The target was a bacterial KTSC domain-containing protein.

Target sequence: MEMISVNSSHIEAIGYDEDKAVLIIEFLSGAAYEYYDIPSYMFDELMSADSKGTYANENLYKRLGQSRIR

Starting minibinder sequence: MSERERRERELLEELLEDAKQMFDIFRWMAEQNNPDADDEDYRAEFYRQAAAMARKHGLSEDVLEEYREEVEEFLRSQ

Structure prediction before any mutation:
């Protein structure tokens, strides 16, 4: 999976696996989380958002389908 | 204090405010993935995030240390 560096106050990089519908967020702290069942339009919206942190907070961080991987 | 140093402190203050706003979310995510996590783990994670944010913008940990009392008061209020 390719990780894409982003300009954010707390996100370092974002990756997406379309075939598995899995999105990974890597935080500046070094922690990383996988988010499951993420359709590609949500990844597109996240990457085009004016604030990726705000988008993720509203749509991703509180989902039960997540796992810390680092 | 130079103009660069003033700008750097203003930036760090902005980054710390963002980290404070995200504190409850980061704690919630940690609890879902490590049910044994406690307040010390959340405190350590907050400092790691703040230090990483400072390093990304070329700020030293010495500058971050100047805000330690403010950060500890915030963490205590949580």
């Amino acid at each position: 999976m390719e990780m894409i560096s982003v300009n954010s106050s707390h996100i370092e990089a974002i990756g997406y696996d379309e075939d598995k519908a899995v999105l990974i967020i890597e935080f500046l702290s070094g922690a990383a989380y996988e988010y499951y069942d993420i359709p590609s339009y949500m990844f597109d919206e996240l990457m085009s958002a004016d604030s990726k942190g705000t988008y993720a907070n509203e749509n991703l961080y509180k989902r039960l389908g997540q796992s810390r991987i680092r | 204090m130079s103009e660069r140093e003033r700008r750097e402190r203003e930036l760090l203050e902005e980054l710390l405010e963002d980290a404070k706003q995200m504190f409850d979310i980061f704690r919630w995510m940690a609890e879902q993935n490590n049910p044994d996590a406690d307040d010390e783990d959340y405190r350590a994670e907050f400092y790691r995030q703040a230090a990483a944010m400072a390093r990304k913008h070329g700020l030293s940990e010495d500058v971050l240390e100047e805000y330690r009392e403010e950060v500890e008061e915030f963490l205590r209020s949580q």

All structures and binding effects described here are computed predictions and should not be taken as experimental measurements.

The first step changed M to L at position 29, and the variant was predicted to engage the target less strongly than the starting design. In the binder's first helix, M29 had rested against target F27, Y33 and Y61. A flexible methionine may have fitted these rings better than a branched leucine, but the variant could not be placed reliably. The starting design remained the parent, the design on which the next step was built.

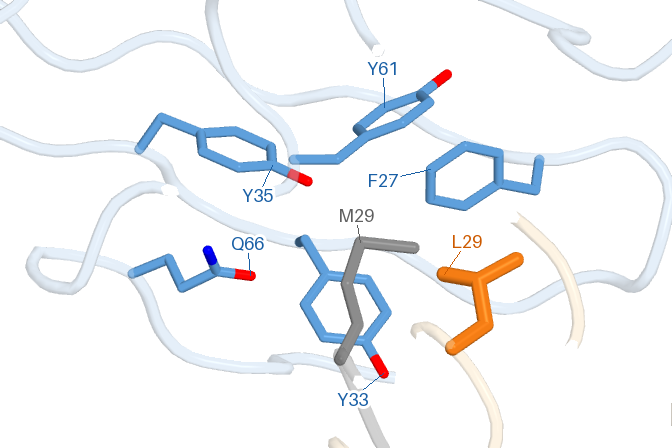
M to L at position 29, with the old side chain gray, the new one orange, and target F27, Y33, Y35, Y61 and Q66 blue. The close-ups each come from a single predicted structure, whose polar contacts are dashed; the description keeps to bonds found in a majority of the models.

The effect of E to R at position 70 on predicted binding was favorable. Neither side chain, in the third helix, made steady contact with the target. Elsewhere, binder M22 shifted from target Y61 to F27, binder W28 shifted from target L64 to Y61, binder M53 gained target H10, and binder Q49 stopped packing against target S29. How the charge reversal helped was unclear. R70 was carried forward.

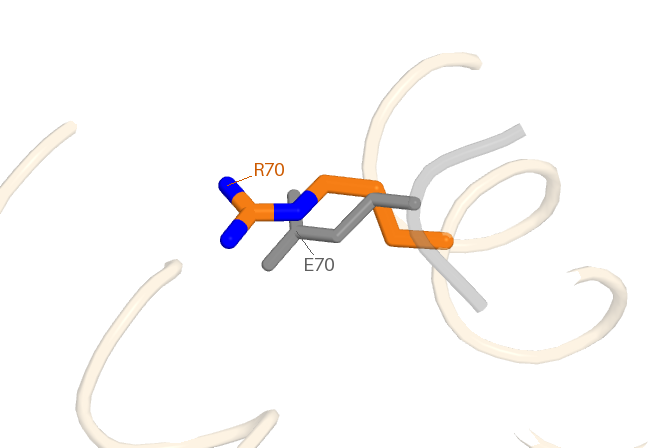
E to R at position 70, with no target residue near enough to show.

The next mutation was M to G at position 29, and the modelled hold on the target became much looser. No dependable bound arrangement emerged. Glycine offers no side chain to target F27, Y33 and Y61 and tends to destabilize helices, and either could account for the loss. The parent kept M29.

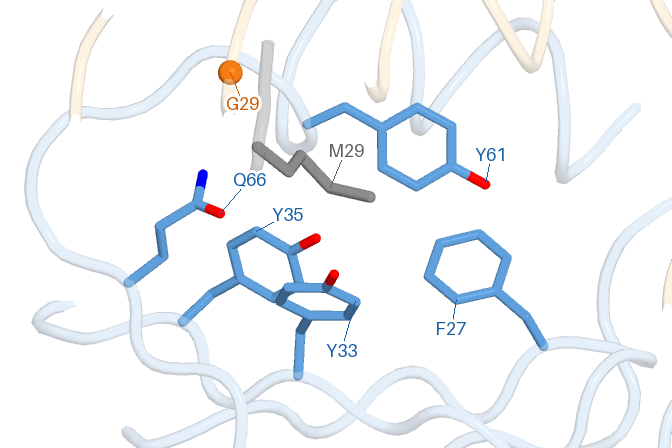
M to G at position 29, overlaid on the parent's pose beside target F27, Y33 and Y61.

The binder bearing N to Y at position 33, A to L at position 52 and K to R at position 56 underperformed the parent in predicted binding. Binder N33 had hydrogen-bonded to target Q66 and the backbone of S67 and R68. The tyrosine bonded to the Q66 backbone and lost contact with target Y33 and R68. In the second helix, L52 and R56 maintained packing against target L28, and R56 added a salt bridge to target E12. Losing the asparagine's bonds may have outweighed that gain, though no mutation was tested separately. All were dropped.

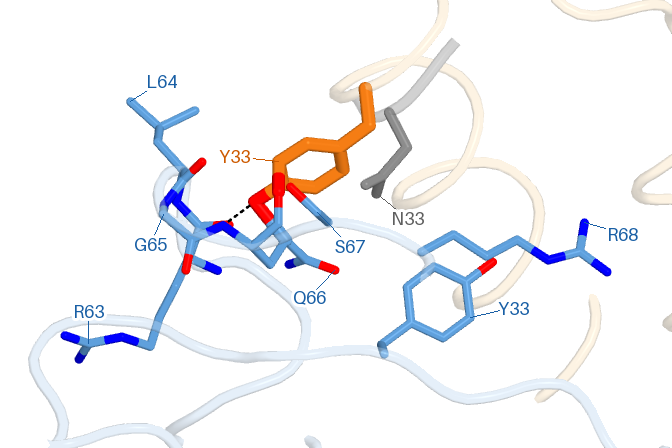
N to Y at binder position 33, near target Y33, Q66, S67 and R68.

I to V at position 25 was predicted to leave affinity about where it was. Both side chains reached target Y61 from the first helix, suggesting that isoleucine's extra carbon was dispensable for that contact. Binder W28 lost target Y61 and binder N33 lost target Y33, at no evident cost. The parent was retained.

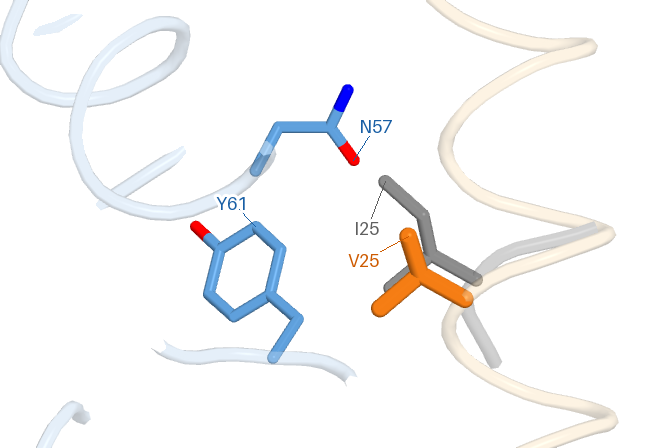
I to V at position 25, near target N57 and Y61.

The variant with D to K at position 18 and E to A at position 45 engaged the target far less strongly than the parent in the prediction. Binder D18 had only grazed target H10, whereas binder E45 had lain against target A31 and formed a salt bridge with R68. Removing that bridge while adding positive charge may have hurt, but the variant's placement was too uncertain to tell. Neither mutation was kept.

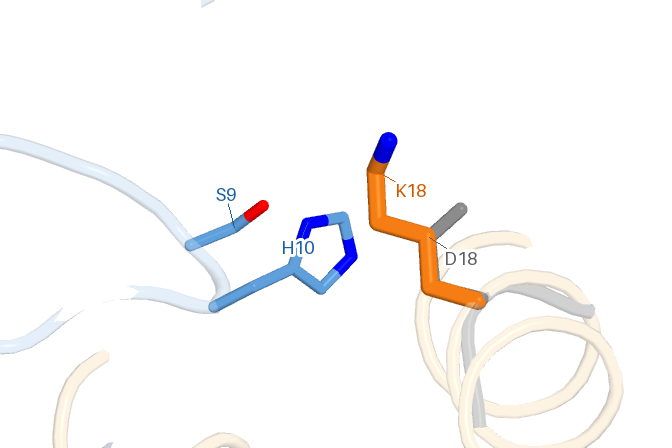
D to K at position 18, overlaid on the parent's pose beside target S9 and H10.

The combined effect of E to L at position 45 and M to L at position 53 on computed binding was roughly neutral. Binder L45 still met target A31 but could not pair with R68. Binder L53 kept target L28 and exchanged H10 for S9, while binder D18 gained a backbone-mediated hydrogen bond with target H10. The salt bridge thus seemed expendable, at least in this combination. The parent stood.

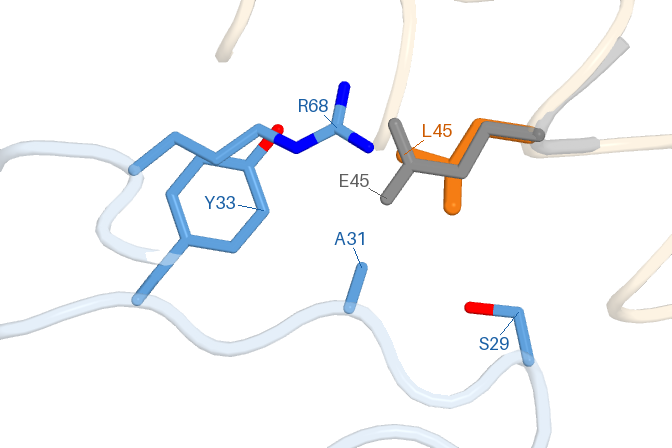
E to L at position 45, near target S29, A31, Y33 and R68.

The next step changed Q to L at position 49, and the predicted hold became tighter. From the second helix, glutamine had hydrogen-bonded to the backbone of target H10, L28 and S29. Leucine gave up those bonds and packed against the same residues. A buried amide must shed water before it can bond, so a well-fitted nonpolar group may have been the better bargain. L49 joined the parent.

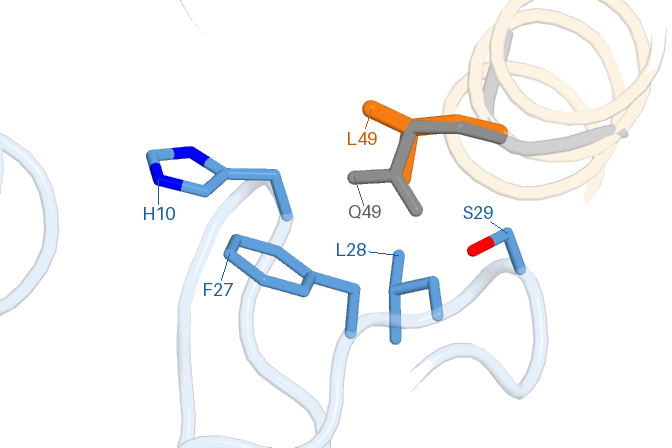
Q to L at position 49, near target H10, F27, L28 and S29.

The binder bearing M to G at position 22, F to Y at position 26 and M to I at position 53 fell far below the parent in predicted binding. Binder M22 had covered target H10 and F27, binder F26 had also met F27, and binder M53 had made only marginal contacts. The variant had no reliable docking position. Removing one side chain and adding a hydroxyl to another plausibly spoiled the nonpolar cluster around target F27, although the mutations' effects could not be separated. All were discarded.

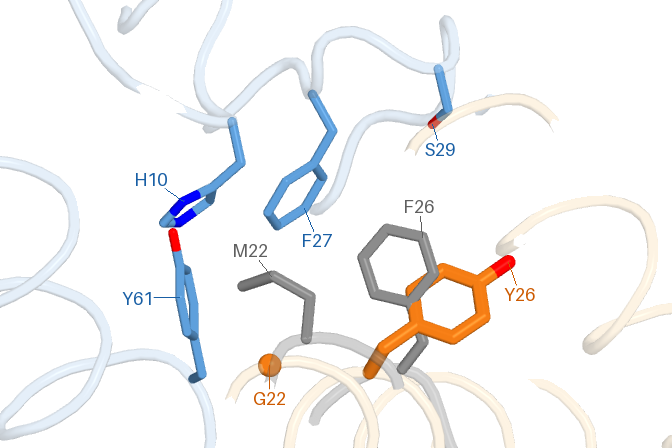
F to Y at position 26 and M to G at position 22, overlaid on the parent's pose beside target H10, F27, S29 and Y61.

L to M at position 49 was predicted to reduce affinity relative to the parent. Methionine kept target H10 and S29 but lost L28, and binder M22 lost target F27. Nonpolar character alone was apparently insufficient here, and leucine's branched shape probably mattered. L49 stayed.

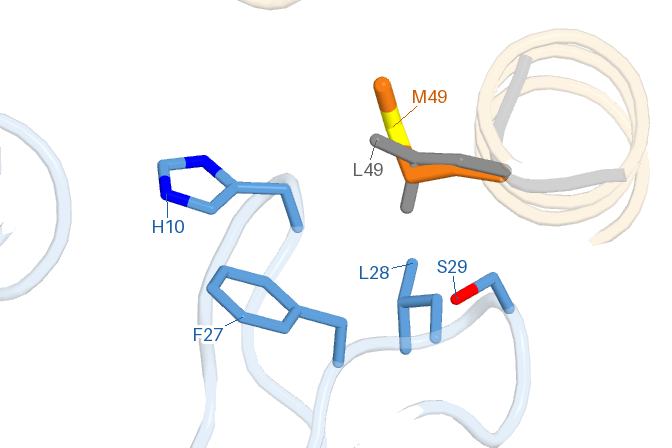
L to M at position 49, near target H10, F27, L28 and S29.

The variant with S to T at position 2, M to L at position 29 and D to A at position 62 was computed to engage the target more strongly than the parent. Positions 2 and 62 lay in loops, without steady target contact before or after. Binder L29 kept target Y33 and Q66 but relinquished F27 and Y61, while binder W28 gained target L64 and binder I25 lost target N57. These contacts did not explain the gain. Because L29 alone had been unfavorable in the starting design, the accompanying mutations or the intervening R70 and L49 presumably made the difference. T2, L29 and A62 were all carried forward.

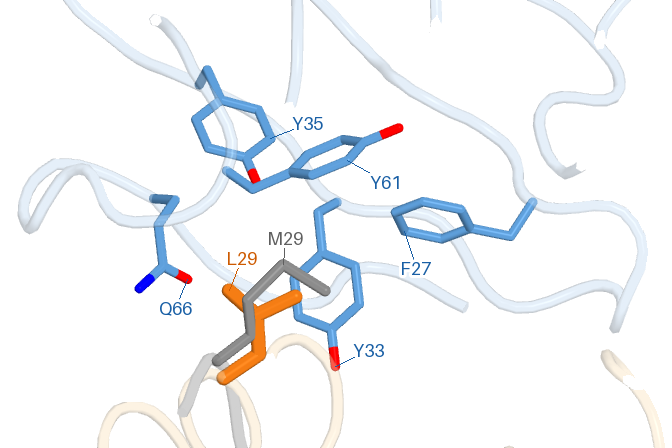
M to L at position 29, near target F27, Y33, Y61 and Q66.

The effect of N to D at position 33 on modelled binding was strongly detrimental. Asparagine had hydrogen-bonded to target Q66 and the R68 backbone and rested against S67, whereas aspartate merely brushed Q66 and R68. Binder R48 also came close to the like-charged target R68. Aspartate matches asparagine in size but is charged and lacks its hydrogen-bond donor, which suggested that this site favored the neutral amide. N33 was retained.

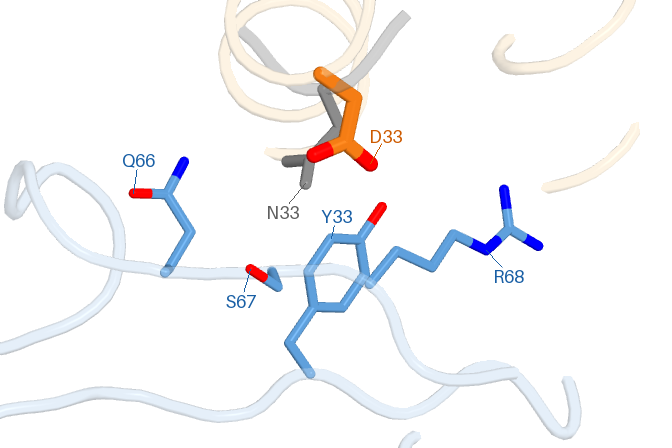
N to D at binder position 33, near target Y33, Q66, S67 and R68.

The next step combined L to I at position 29 with L to K at position 49, and the expected hold became far looser. Binder L29 had contacted target Y33 and Q66, and binder L49 had contacted target H10, L28 and S29. The variant's own contacts could not be established. Burying a lysine charge would be costly, and isoleucine branches nearer the helix backbone than leucine, so either mutation could have contributed. Both leucines stayed.

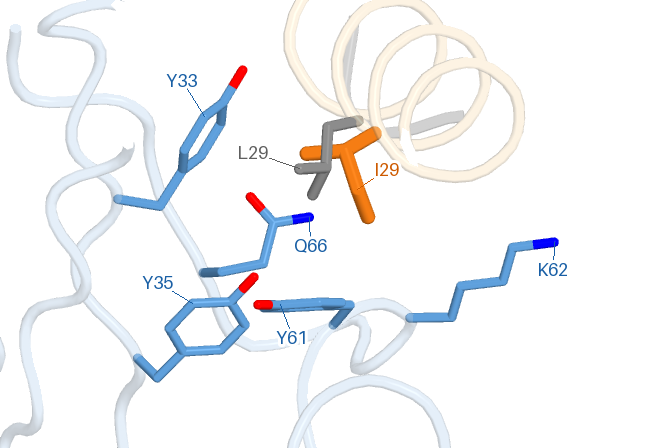
L to I at position 29, overlaid on the parent's pose beside target Y33, Y61 and Q66.

The binder bearing I to V at position 25 and D to G at position 36 outperformed the parent in predicted binding. Valine kept target Y61 but lost K62, and loop position 36 had no steady target contact in either form. Binder D18 gained hydrogen bonds to target S9 and H10, binder Q21 reached target N57, and binder N33 lost its bond to the target R68 backbone. Since V25 alone had earlier been neutral, glycine may have helped by relaxing the loop, though the parent had also changed since then. Both mutations were adopted.

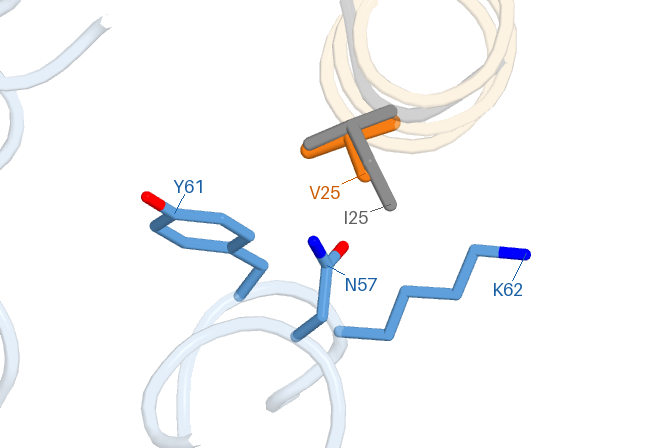
I to V at position 25, near target N57, Y61 and K62.

K to T at position 56 was predicted to reduce affinity. From the second helix, lysine had lain against target L28 and hydrogen-bonded to the S8 backbone. Threonine, probably too short to do either, made no lasting contact, and binder R48 also lost target S29. The parent kept K56.

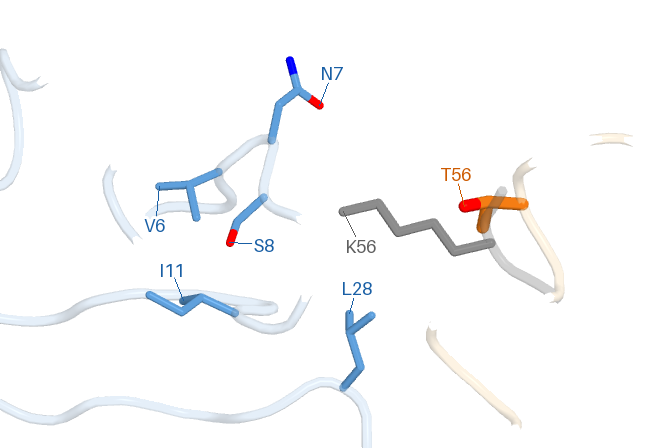
K to T at position 56, near target V6, S8 and L28.

The variant with L to F at position 12 engaged the target more strongly than the parent in the prediction. Neither residue, in the first helix, touched the target steadily. Binder H57 gained hydrogen bonds to the backbone of target S8 and S9, while binder D18 and K56 lost theirs to target H10 and S8, respectively. The larger ring may have acted indirectly by adjusting the packing of the helices. F12 was kept.

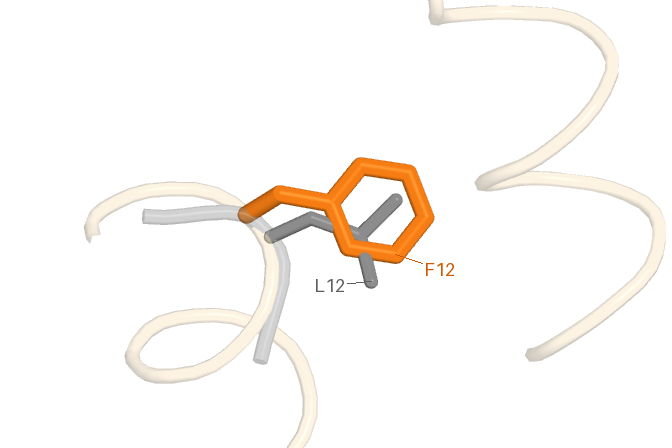
L to F at position 12, with no target residue near enough to show.

This variant was the best design overall, with far better predicted binding than the start. It carried T2, F12, V25, L29, G36, L49, A62 and R70.

Final sequence: MTERERRERELFEELLEDAKQMFDVFRWLAEQNNPGADDEDYRAEFYRLAAAMARKHGLSEAVLEEYRERVEEFLRSQ

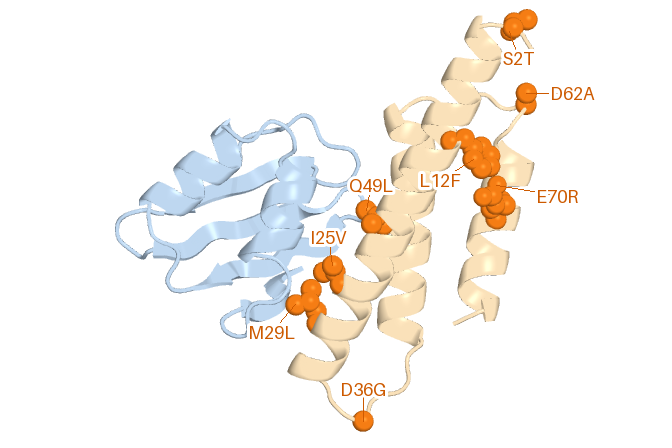
The final complex, with the target pale blue, the binder pale orange, and side chains that differ from the start as orange spheres.

Against this target, the predictions favored two helices presenting a nonpolar center with polar edges. In the first helix, M22 and F26 covered target F27, valine or isoleucine at position 25 met target Y61, and W28 lay along target K62 to L64. Position 29 called for a sizeable nonpolar side chain against target Y33, with leucine's merit depending on the surrounding sequence. In the second helix, leucine was preferred to glutamine or methionine at position 49, against target H10, L28 and S29.

At the edges, the predictions favored asparagine at position 33 for bonding to target Q66 and a long side chain such as lysine at position 56, near target L28 and E12. Binder D18 and H57 supplied hydrogen bonds around target S9, while the E45 salt bridge appeared optional. They disfavored glycine at 29, aspartate at 33 and threonine at 56 and, less certainly, combinations that stripped the side chain from 22, put a charge at 49, or removed the acids at both 18 and 45. Predicted gains from F12 and R70 indicated that positions outside the interface also deserved attention.